# A nanobody against a spore coat U domain protein

Our starting design is a nanobody of 120 residues, modelled lying across several strands and neighbouring loops of its target, a spore coat U domain-containing protein from Gammaproteobacteria. Every structure and every effect on binding here is computed, not measured.

The target sequence: MNGKRFVVLLSMFTGFLYGEQAQDVSEISIQIAQGCVLDNGSGGHAFGTINFGEHSNLLNGVNAISSIGNGSIGFRCSPNLSFRVELGNGQNATGSNRQLLNSTTNQLIPYQLFQDAARSLVWDSNNAVTGTANGKQKWLTIYGAISPQASTPSAGQYRDSVEVLLVF

The starting nanobody: EVQLVESGGGVVQPGGSLRLSCAASGFLFDWFSMSWVRQAPGKGPEWVSSIYDEGDITLYADSVKGRFTISRDNSKNTLYLQMNSLRPEDTALYYCAKEGSFRRGKFDYSSQGTLVTVSS

Predicted structure:
Amino acid sequence: MNGKRFVVLLSMFTGFLYGEQAQDVSEISIQIAQGCVLDNGSGGHAFGTINFGEHSNLLNGVNAISSIGNGSIGFRCSPNLSFRVELGNGQNATGSNRQLLNSTTNQLIPYQLFQDAARSLVWDSNNAVTGTANGKQKWLTIYGAISPQASTPSAGQYRDSVEVLLVF
Amino acid sequence: EVQLVESGGGVVQPGGSLRLSCAASGFLFDWFSMSWVRQAPGKGPEWVSSIYDEGDITLYADSVKGRFTISRDNSKNTLYLQMNSLRPEDTALYYCAKEGSFRRGKFDYSSQGTLVTVSS
């Protein structure tokens, strides 16, 4: 028996060697999608605080206006995209009525947030600010009001937190 | 300083249309939201509509929604109000206002306005 016949059988398996060349291609691609992001202009999503200020009574009510870094909402959307910005009722609401809380006394002060400077359009989840984007950074102003109160609330700090929802 | 000059008012029949203009000067027009306010005889000022600095967001009082269209041309420093389907209750002196000018029931400046009369 020629032992070289085992060598011939091994040669018949050399076909597996041409198959061990694997080519992998890493595809480099990008996809540009339409969308919106909330953006405070500094790489975050905290927009600061709308401050009604310090008062000894609320007999005549109090108005406040947001500014950039002090409660104004920043966002950016793809050009020509329709958007809707909703505000939550806050953490201390009774039904749809927004309230500021003194966490020491549990006393509440009713307040409201509006879309317009005349404070005619409430801003909430059912009454949102809508528009069509132009691709640039946008800042929305929030107009706040505490209506006149017959009773003076207990002294202290009154706060609330309101969620912002950007829908597109 | 800040100057706002309204025009385009007049007498029109119910169901008619008018286009108001407001020429602005003395400030960086494209930095500010603008509003239309009207005052009917014997009544206080009533906010009608607002538009953001880039024209991308518009707000309307419920009484005019669907009938009035606010717009702006920042290259011409001009604010517009297209008023369609006019009703007798739209009769008022119309004037424009710059952001911040309707504070505590007062305006930062005074203007003449443009009179709109809707009557048969």
């Amino acid at each position: 028996m020629n032992g070289k016949r085992f060598v011939v059988l091994l040669s018949m398996f050399t076909g597996f060697l041409y198959g061990e060349q694997a080519q992998d291609v890493s595809e480099i691609s990008i996809q540009i999608a339409q969308g919106c992001v909330l953006d405070n202009g500094s790489g975050g999503h905290a927009f600061g605080t709308i401050n009604f200020g310090e008062h000894s009574n609320l007999l005549n009510g109090v108005n406040a206006i947001s500014s950039i870094g002090n409660g104004s909402i920043g966002f950016r959307c793809s050009p020509n995209l329709s958007f809707r910005v909703e505000l939550g009722n806050g953490q201390n609401a009774t039904g749809s009525n927004r309230q500021l809380l003194n966490s020491t006394t549990n006393q509440l002060i009713p307040y409201q947030l509006f879309q317009d400077a005349a404070r005619s359009l409430v801003w909430d989840s059912n009454n949102a600010v809508t528009g069509t984007a132009n691709g640039k950074q946008k800042w929305l102003t929030i107009y706040g009001a505490i209506s006149p109160q017959a009773s003076t609330p207990s002294a202290g700090q009154y706060r609330d937190s309101v969620e912002v929802l950007l829908v597109f | 300083e800040v100057q706002l000059v309204e025009s385009g008012g007049g007498v029109v029949q119910p169901g008619g249309s008018l286009r108001l203009s407001c020429a602005a000067s003395g400030f960086l027009f494209d930095w500010f939201s603008m509003s239309w306010v009207r005052q009917a005889p014997g009544k206080g000022p009533e906010w009608v509509s607002s538009i953001y600095d880039e024209g991308d967001i518009t707000l309307y009082a419920d009484s005019v929604k669907g009938r009035f269209t606010i717009s702006r041309d920042n290259s011409k420093n001009t604010l517009y109000l297209q008023m369609n389907s006019l009703r007798p209750e739209d009769t008022a002196l119309y004037y424009c206002a710059k952001e911040g000018s309707f504070r505590r029931g007062k305006f930062d400046y005074s203007s003449q306005g443009t009179l709109v009369t809707v009557s048969s």

We number each chain sequentially, without an antibody scheme. The binder's Asp53, Glu54 and Asp56 form salt bridges with the target's Lys138, while its Tyr52 and Ile57 lie against that same lysine. The binder's Trp47, Leu59 and Phe102 meet a target loop running from Gln115 to Leu121. Each mutant is made from the best design so far.

## The first binding loop

We alter the binder by putting lysine in place of Trp31, and its predicted grip on the target tightens. Neither side chain makes a lasting contact with the target, and elsewhere the binder's Leu59 loses touch with target Leu121, so the contacts do not explain the gain. We carry Lys31 forward.

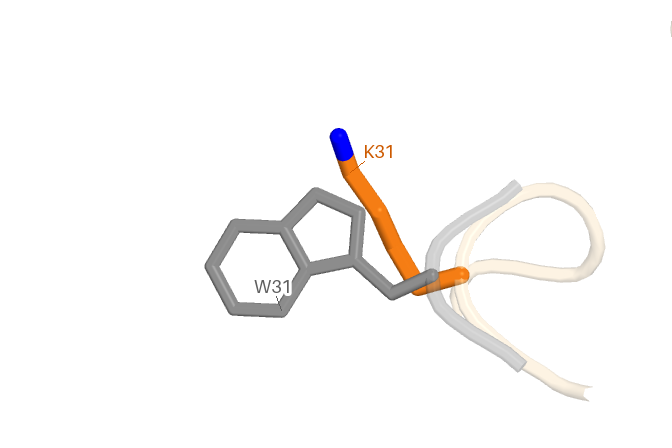
Lysine (orange) in place of Trp31 (gray), with no target residue, blue in other close-ups, near enough to draw. The close-ups each come from a single predicted structure, whose polar contacts are dashed; the description keeps to bonds found in a majority of the models.

## The second binding loop and its flank

The mutant with histidine in place of Leu59, set against the best design so far, is predicted to be a far weaker binder. Leucine rests against the target's Gln115 and Asp116; with histidine, the nanobody cannot be placed reliably. A polar ring may be a poor substitute for a branched hydrocarbon here. Leu59 stays.

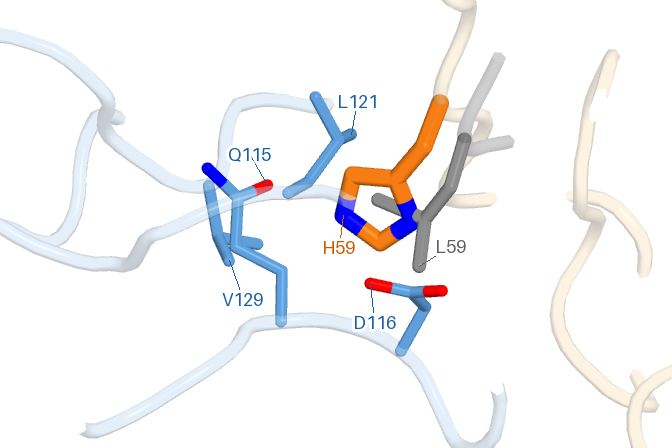
Histidine in place of Leu59, with target Gln115, Asp116, Leu121 and Val129.

With asparagine in place of Glu54, the modelled interaction loses strength. Glutamate offers a hydrogen bond to target Asn134 and a salt bridge to Lys138. Asparagine, shorter and neutral, only grazes them, and the binder's Ile57 also parts from Lys138. Charge and reach probably both count, and we keep Glu54.

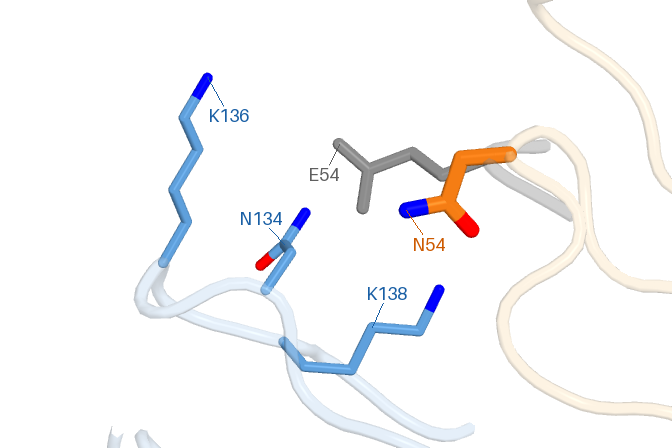
Asparagine in place of Glu54, with target Asn134, Lys136 and Lys138.

With tyrosine in place of Leu59, predicted recognition of the target is far poorer than in the best design so far. Leucine's fit against target Gln115 and Asp116 gives way to an uncertain placement of the binder. Taken with histidine, this suggests that the site accommodates flat rings badly. Leucine stays.

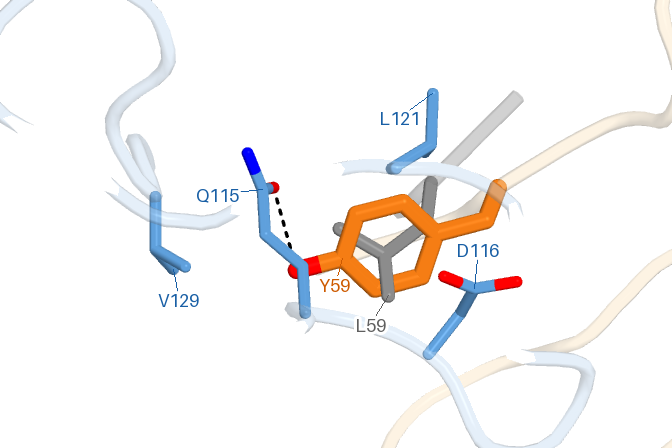
Tyrosine in place of Leu59, with target Gln115, Asp116, Leu121 and Val129.

According to the prediction, the mutant with tyrosine in place of Asp56 binds worse. Aspartate lies against target Lys138 and pairs with its charge. Tyrosine instead leans on target Thr132 and Asn134, with a hydrogen bond between its backbone and that of Thr132. Elsewhere, binder Glu99 gains a hydrogen bond to target Tyr143, but Ile57 leaves target Val129 and Phe102 leaves target Ala117 and Ala118. The new contacts apparently cannot repay these losses and the missing salt bridge, so Asp56 remains.

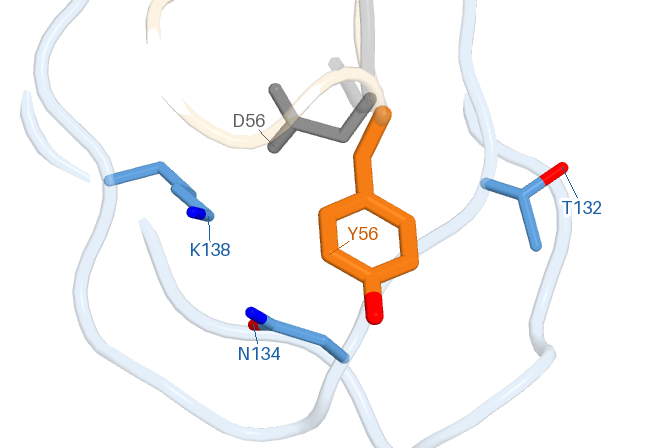
Tyrosine in place of Asp56, with target Thr132, Asn134 and Lys138.

Now consider phenylalanine in place of Ile57: it greatly weakens predicted affinity. Isoleucine nestles among the target's Phe83, Val129 and Lys138, whereas the mutant finds no convincing position. Both side chains are hydrophobic, so the likely trouble is the ring's size and shape. We keep Ile57.

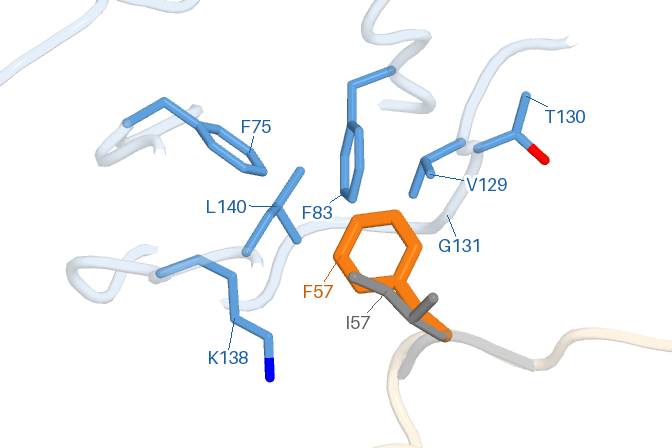
Phenylalanine in place of Ile57, laid onto the earlier design's pose, among target residues including Phe83, Val129, Lys138 and Leu140.

## The third binding loop

We put isoleucine in place of Phe102, and the computed grip stays about as it was. Both residues touch the target's Ala117 and Ala118, so these small nonpolar side chains do not seem to need an aromatic partner. The replacement is not kept.

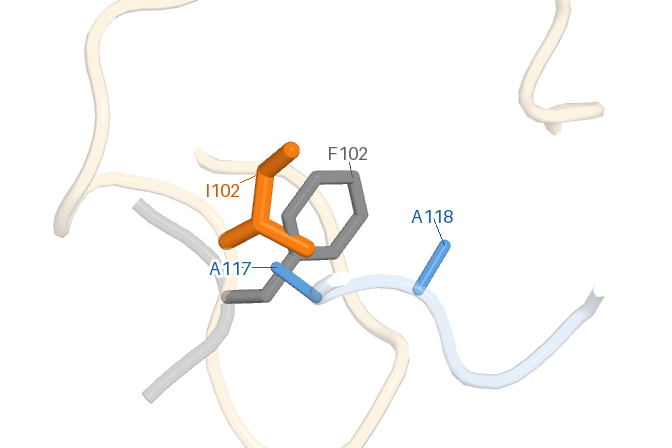
Isoleucine in place of Phe102, with target Ala117 and Ala118.

The mutant with glutamine in place of Arg103, set against the best design so far, is predicted to be a roughly equivalent binder. Neither residue engages the target consistently, which may be why removing the charge matters little. Arg103 remains.

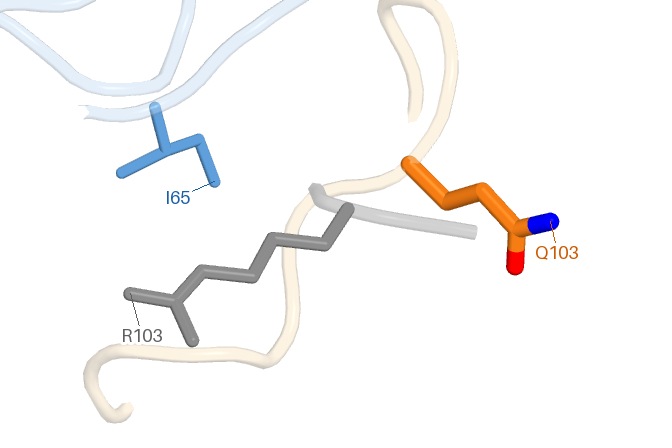
Glutamine in place of Arg103, with target Ile65.

With methionine in place of Phe102, the modelled interaction keeps about the same strength. Methionine gives up the contact with target Ala117 and Ala118 and finds no stable substitute, suggesting that this packing contributes little. We stay with phenylalanine.

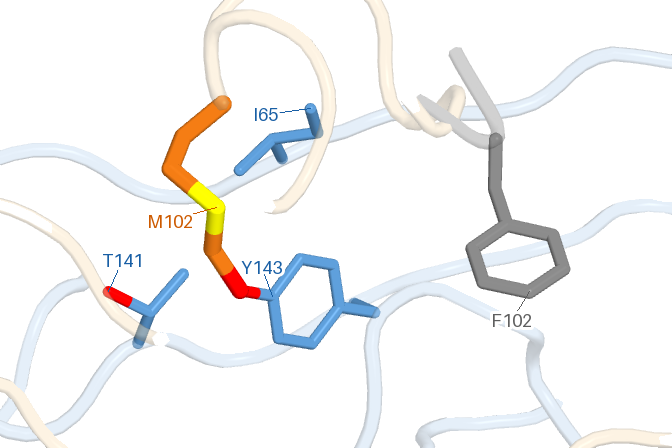
Methionine in place of Phe102, the old binder laid onto the new pose, with target Ile65, Thr141 and Tyr143.

## Across the second and third loops

With alanine in place of Asp56, predicted recognition is far poorer. Alanine cannot form aspartate's salt bridge to target Lys138, and no dependable arrangement of the complex emerges. A large and a small neutral residue have now both fallen short, which points to the carboxylate as what matters. Asp56 stays.

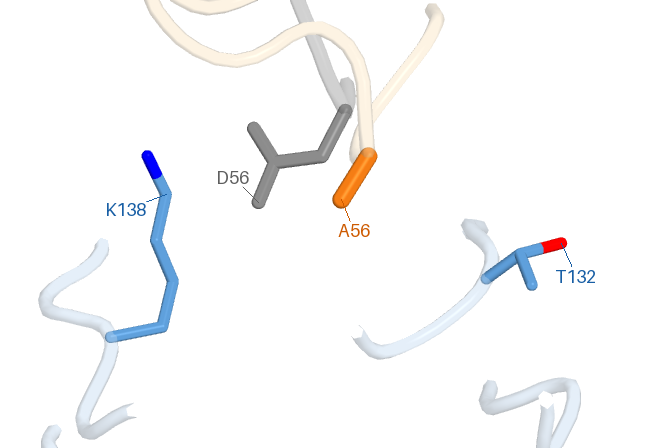
Alanine in place of Asp56, with target Thr132 and Lys138.

According to the prediction, the mutant with proline in place of Phe102 binds much like the best design so far. Proline lets go of target Ala117 and Ala118, while the binder's Phe107 picks up Ala118, perhaps compensating. Even a residue that constrains the backbone is tolerated here, though we do not carry it forward.

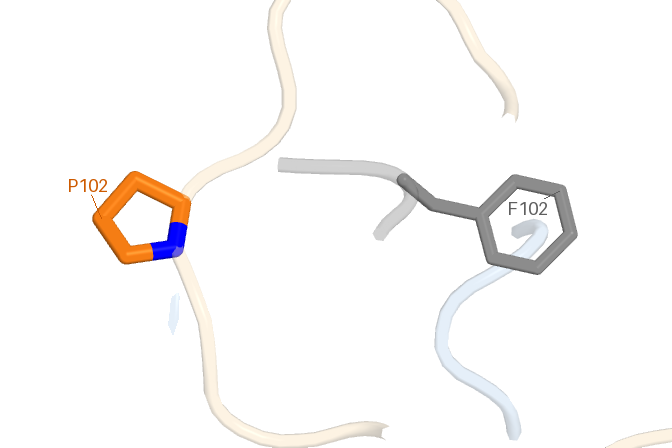
Proline in place of Phe102, the old binder laid onto the new pose, with no target residue near enough to draw.

Take glutamine in place of Tyr52: it sharply lowers expected affinity. Tyrosine lies against target Lys138 and Leu140 and hydrogen-bonds to the backbone of Thr141. With glutamine, the binder's position becomes uncertain. An amide can form hydrogen bonds too, but presumably lacks the ring's broad surface and rigid reach. We keep Tyr52.

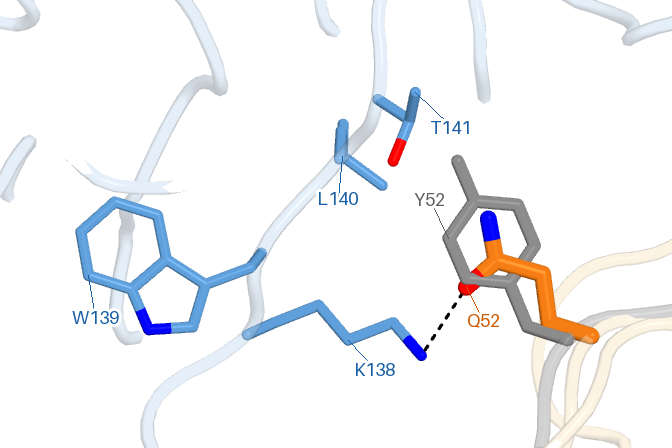
Glutamine in place of Tyr52, with target Lys138, Trp139, Leu140 and Thr141.

## Farther along the third loop

We alter the binder with glutamate in place of Lys106, and its predicted grip tightens. Lysine has no regular partner on the target, whereas glutamate forms a salt bridge with target Arg119. Other contacts shift too: binder Glu99 hydrogen-bonds to target Tyr143, and binder Phe107 meets target Ala117, while Phe102 releases both Ala117 and Ala118. Matching the arginine's charge plausibly drives the gain. Glu106 joins Lys31 in the best design so far.

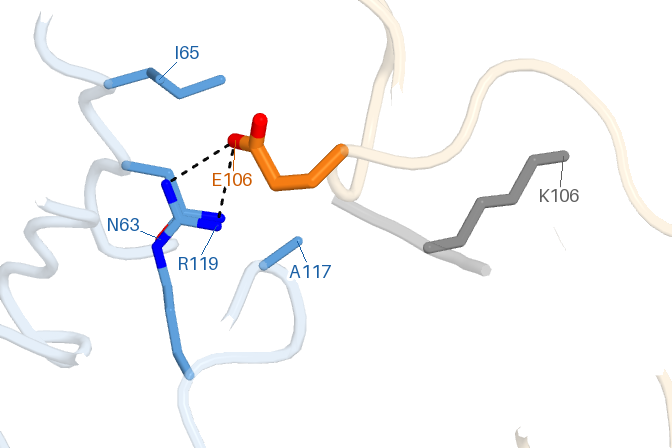
Glutamate in place of Lys106, the old binder laid onto the new pose, with target Asn63, Ile65, Ala117 and Arg119.

The mutant with glycine in place of Arg104, set against that design, is predicted to be a stronger binder. Arginine makes no persistent contact, and glycine merely brushes target Thr141 and Tyr143. Next door, however, the binder's Arg103 gains a backbone hydrogen bond to Thr141. Less bulk or more flexibility may let the loop settle closer. We carry Gly104 forward.

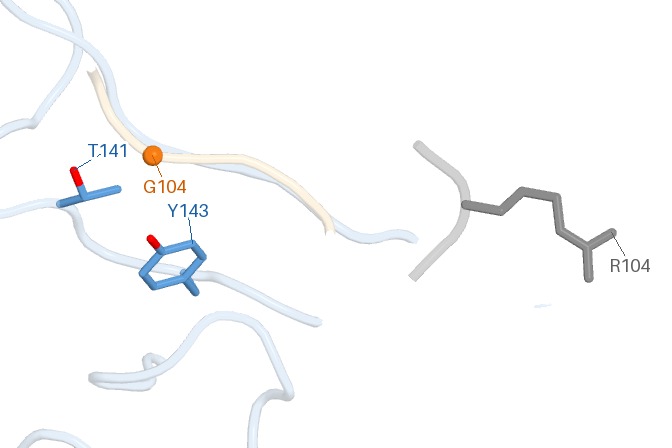
Glycine in place of Arg104, the old binder laid onto the new pose, with target Thr141 and Tyr143.

With arginine in place of Phe107, the modelled interaction loses a great deal of strength. Phenylalanine covers target Ala117 and Ala118, while arginine finds no lasting partner. Binder Glu99 also loses target Ala117 and Tyr143, and binder Arg103 loses its hydrogen bond to target Thr141, although Phe102 now reaches target Trp139. The ring at 107 probably helps seat the whole loop, and it stays.

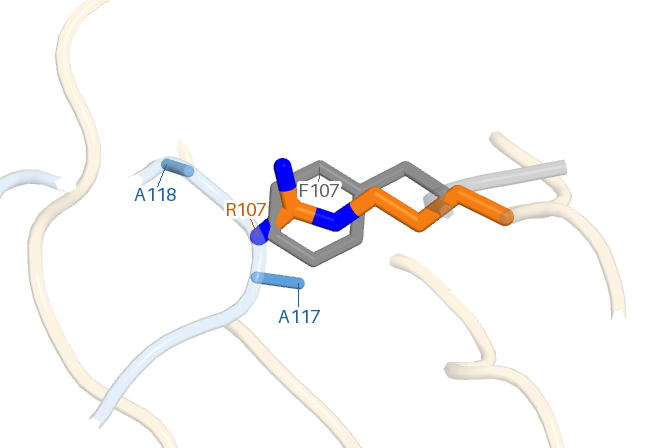
Arginine in place of Phe107, with target Ala117 and Ala118.

## The whole interface

The best design overall has lysine in place of Trp31, glycine in place of Arg104 and glutamate in place of Lys106. It is predicted to bind far better than the starting design, and its interface is modelled with confidence.

Its sequence: EVQLVESGGGVVQPGGSLRLSCAASGFLFDKFSMSWVRQAPGKGPEWVSSIYDEGDITLYADSVKGRFTISRDNSKNTLYLQMNSLRPEDTALYYCAKEGSFRGGEFDYSSQGTLVTVSS

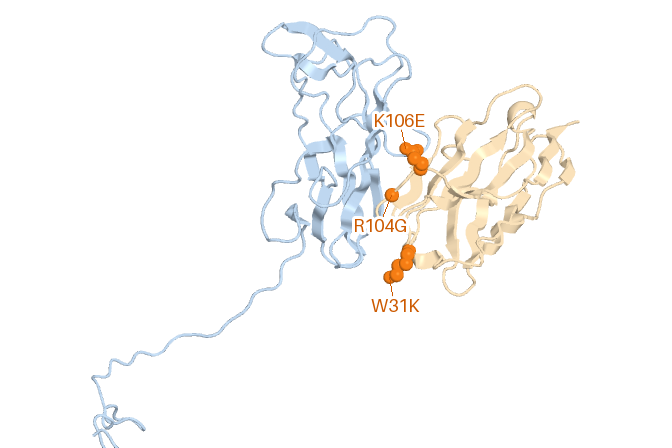
The final complex, with the target pale blue, the binder pale orange and the replacements at 31, 104 and 106 as orange spheres.

So what does this target want? Around its Lys138, the predictions favor acidic side chains at binder positions 54 and 56, tyrosine at 52, and branched hydrophobic residues at 57 and nearby 59. The binder's Trp47, Asp53 and Glu99 also make contacts, though no mutant tests them.

In the third loop, they favor glutamate at 106 to meet target Arg119, phenylalanine at 107 over target Ala117 and Ala118, and glycine at 104. Binder position 102 accepts varied nonpolar residues, and lysine is preferred to tryptophan at 31 for reasons that remain unclear. They argue against neutral residues at 54 or 56, rings at 57 or 59, and trading the aromatics at 52 or 107 for flexible polar or charged side chains.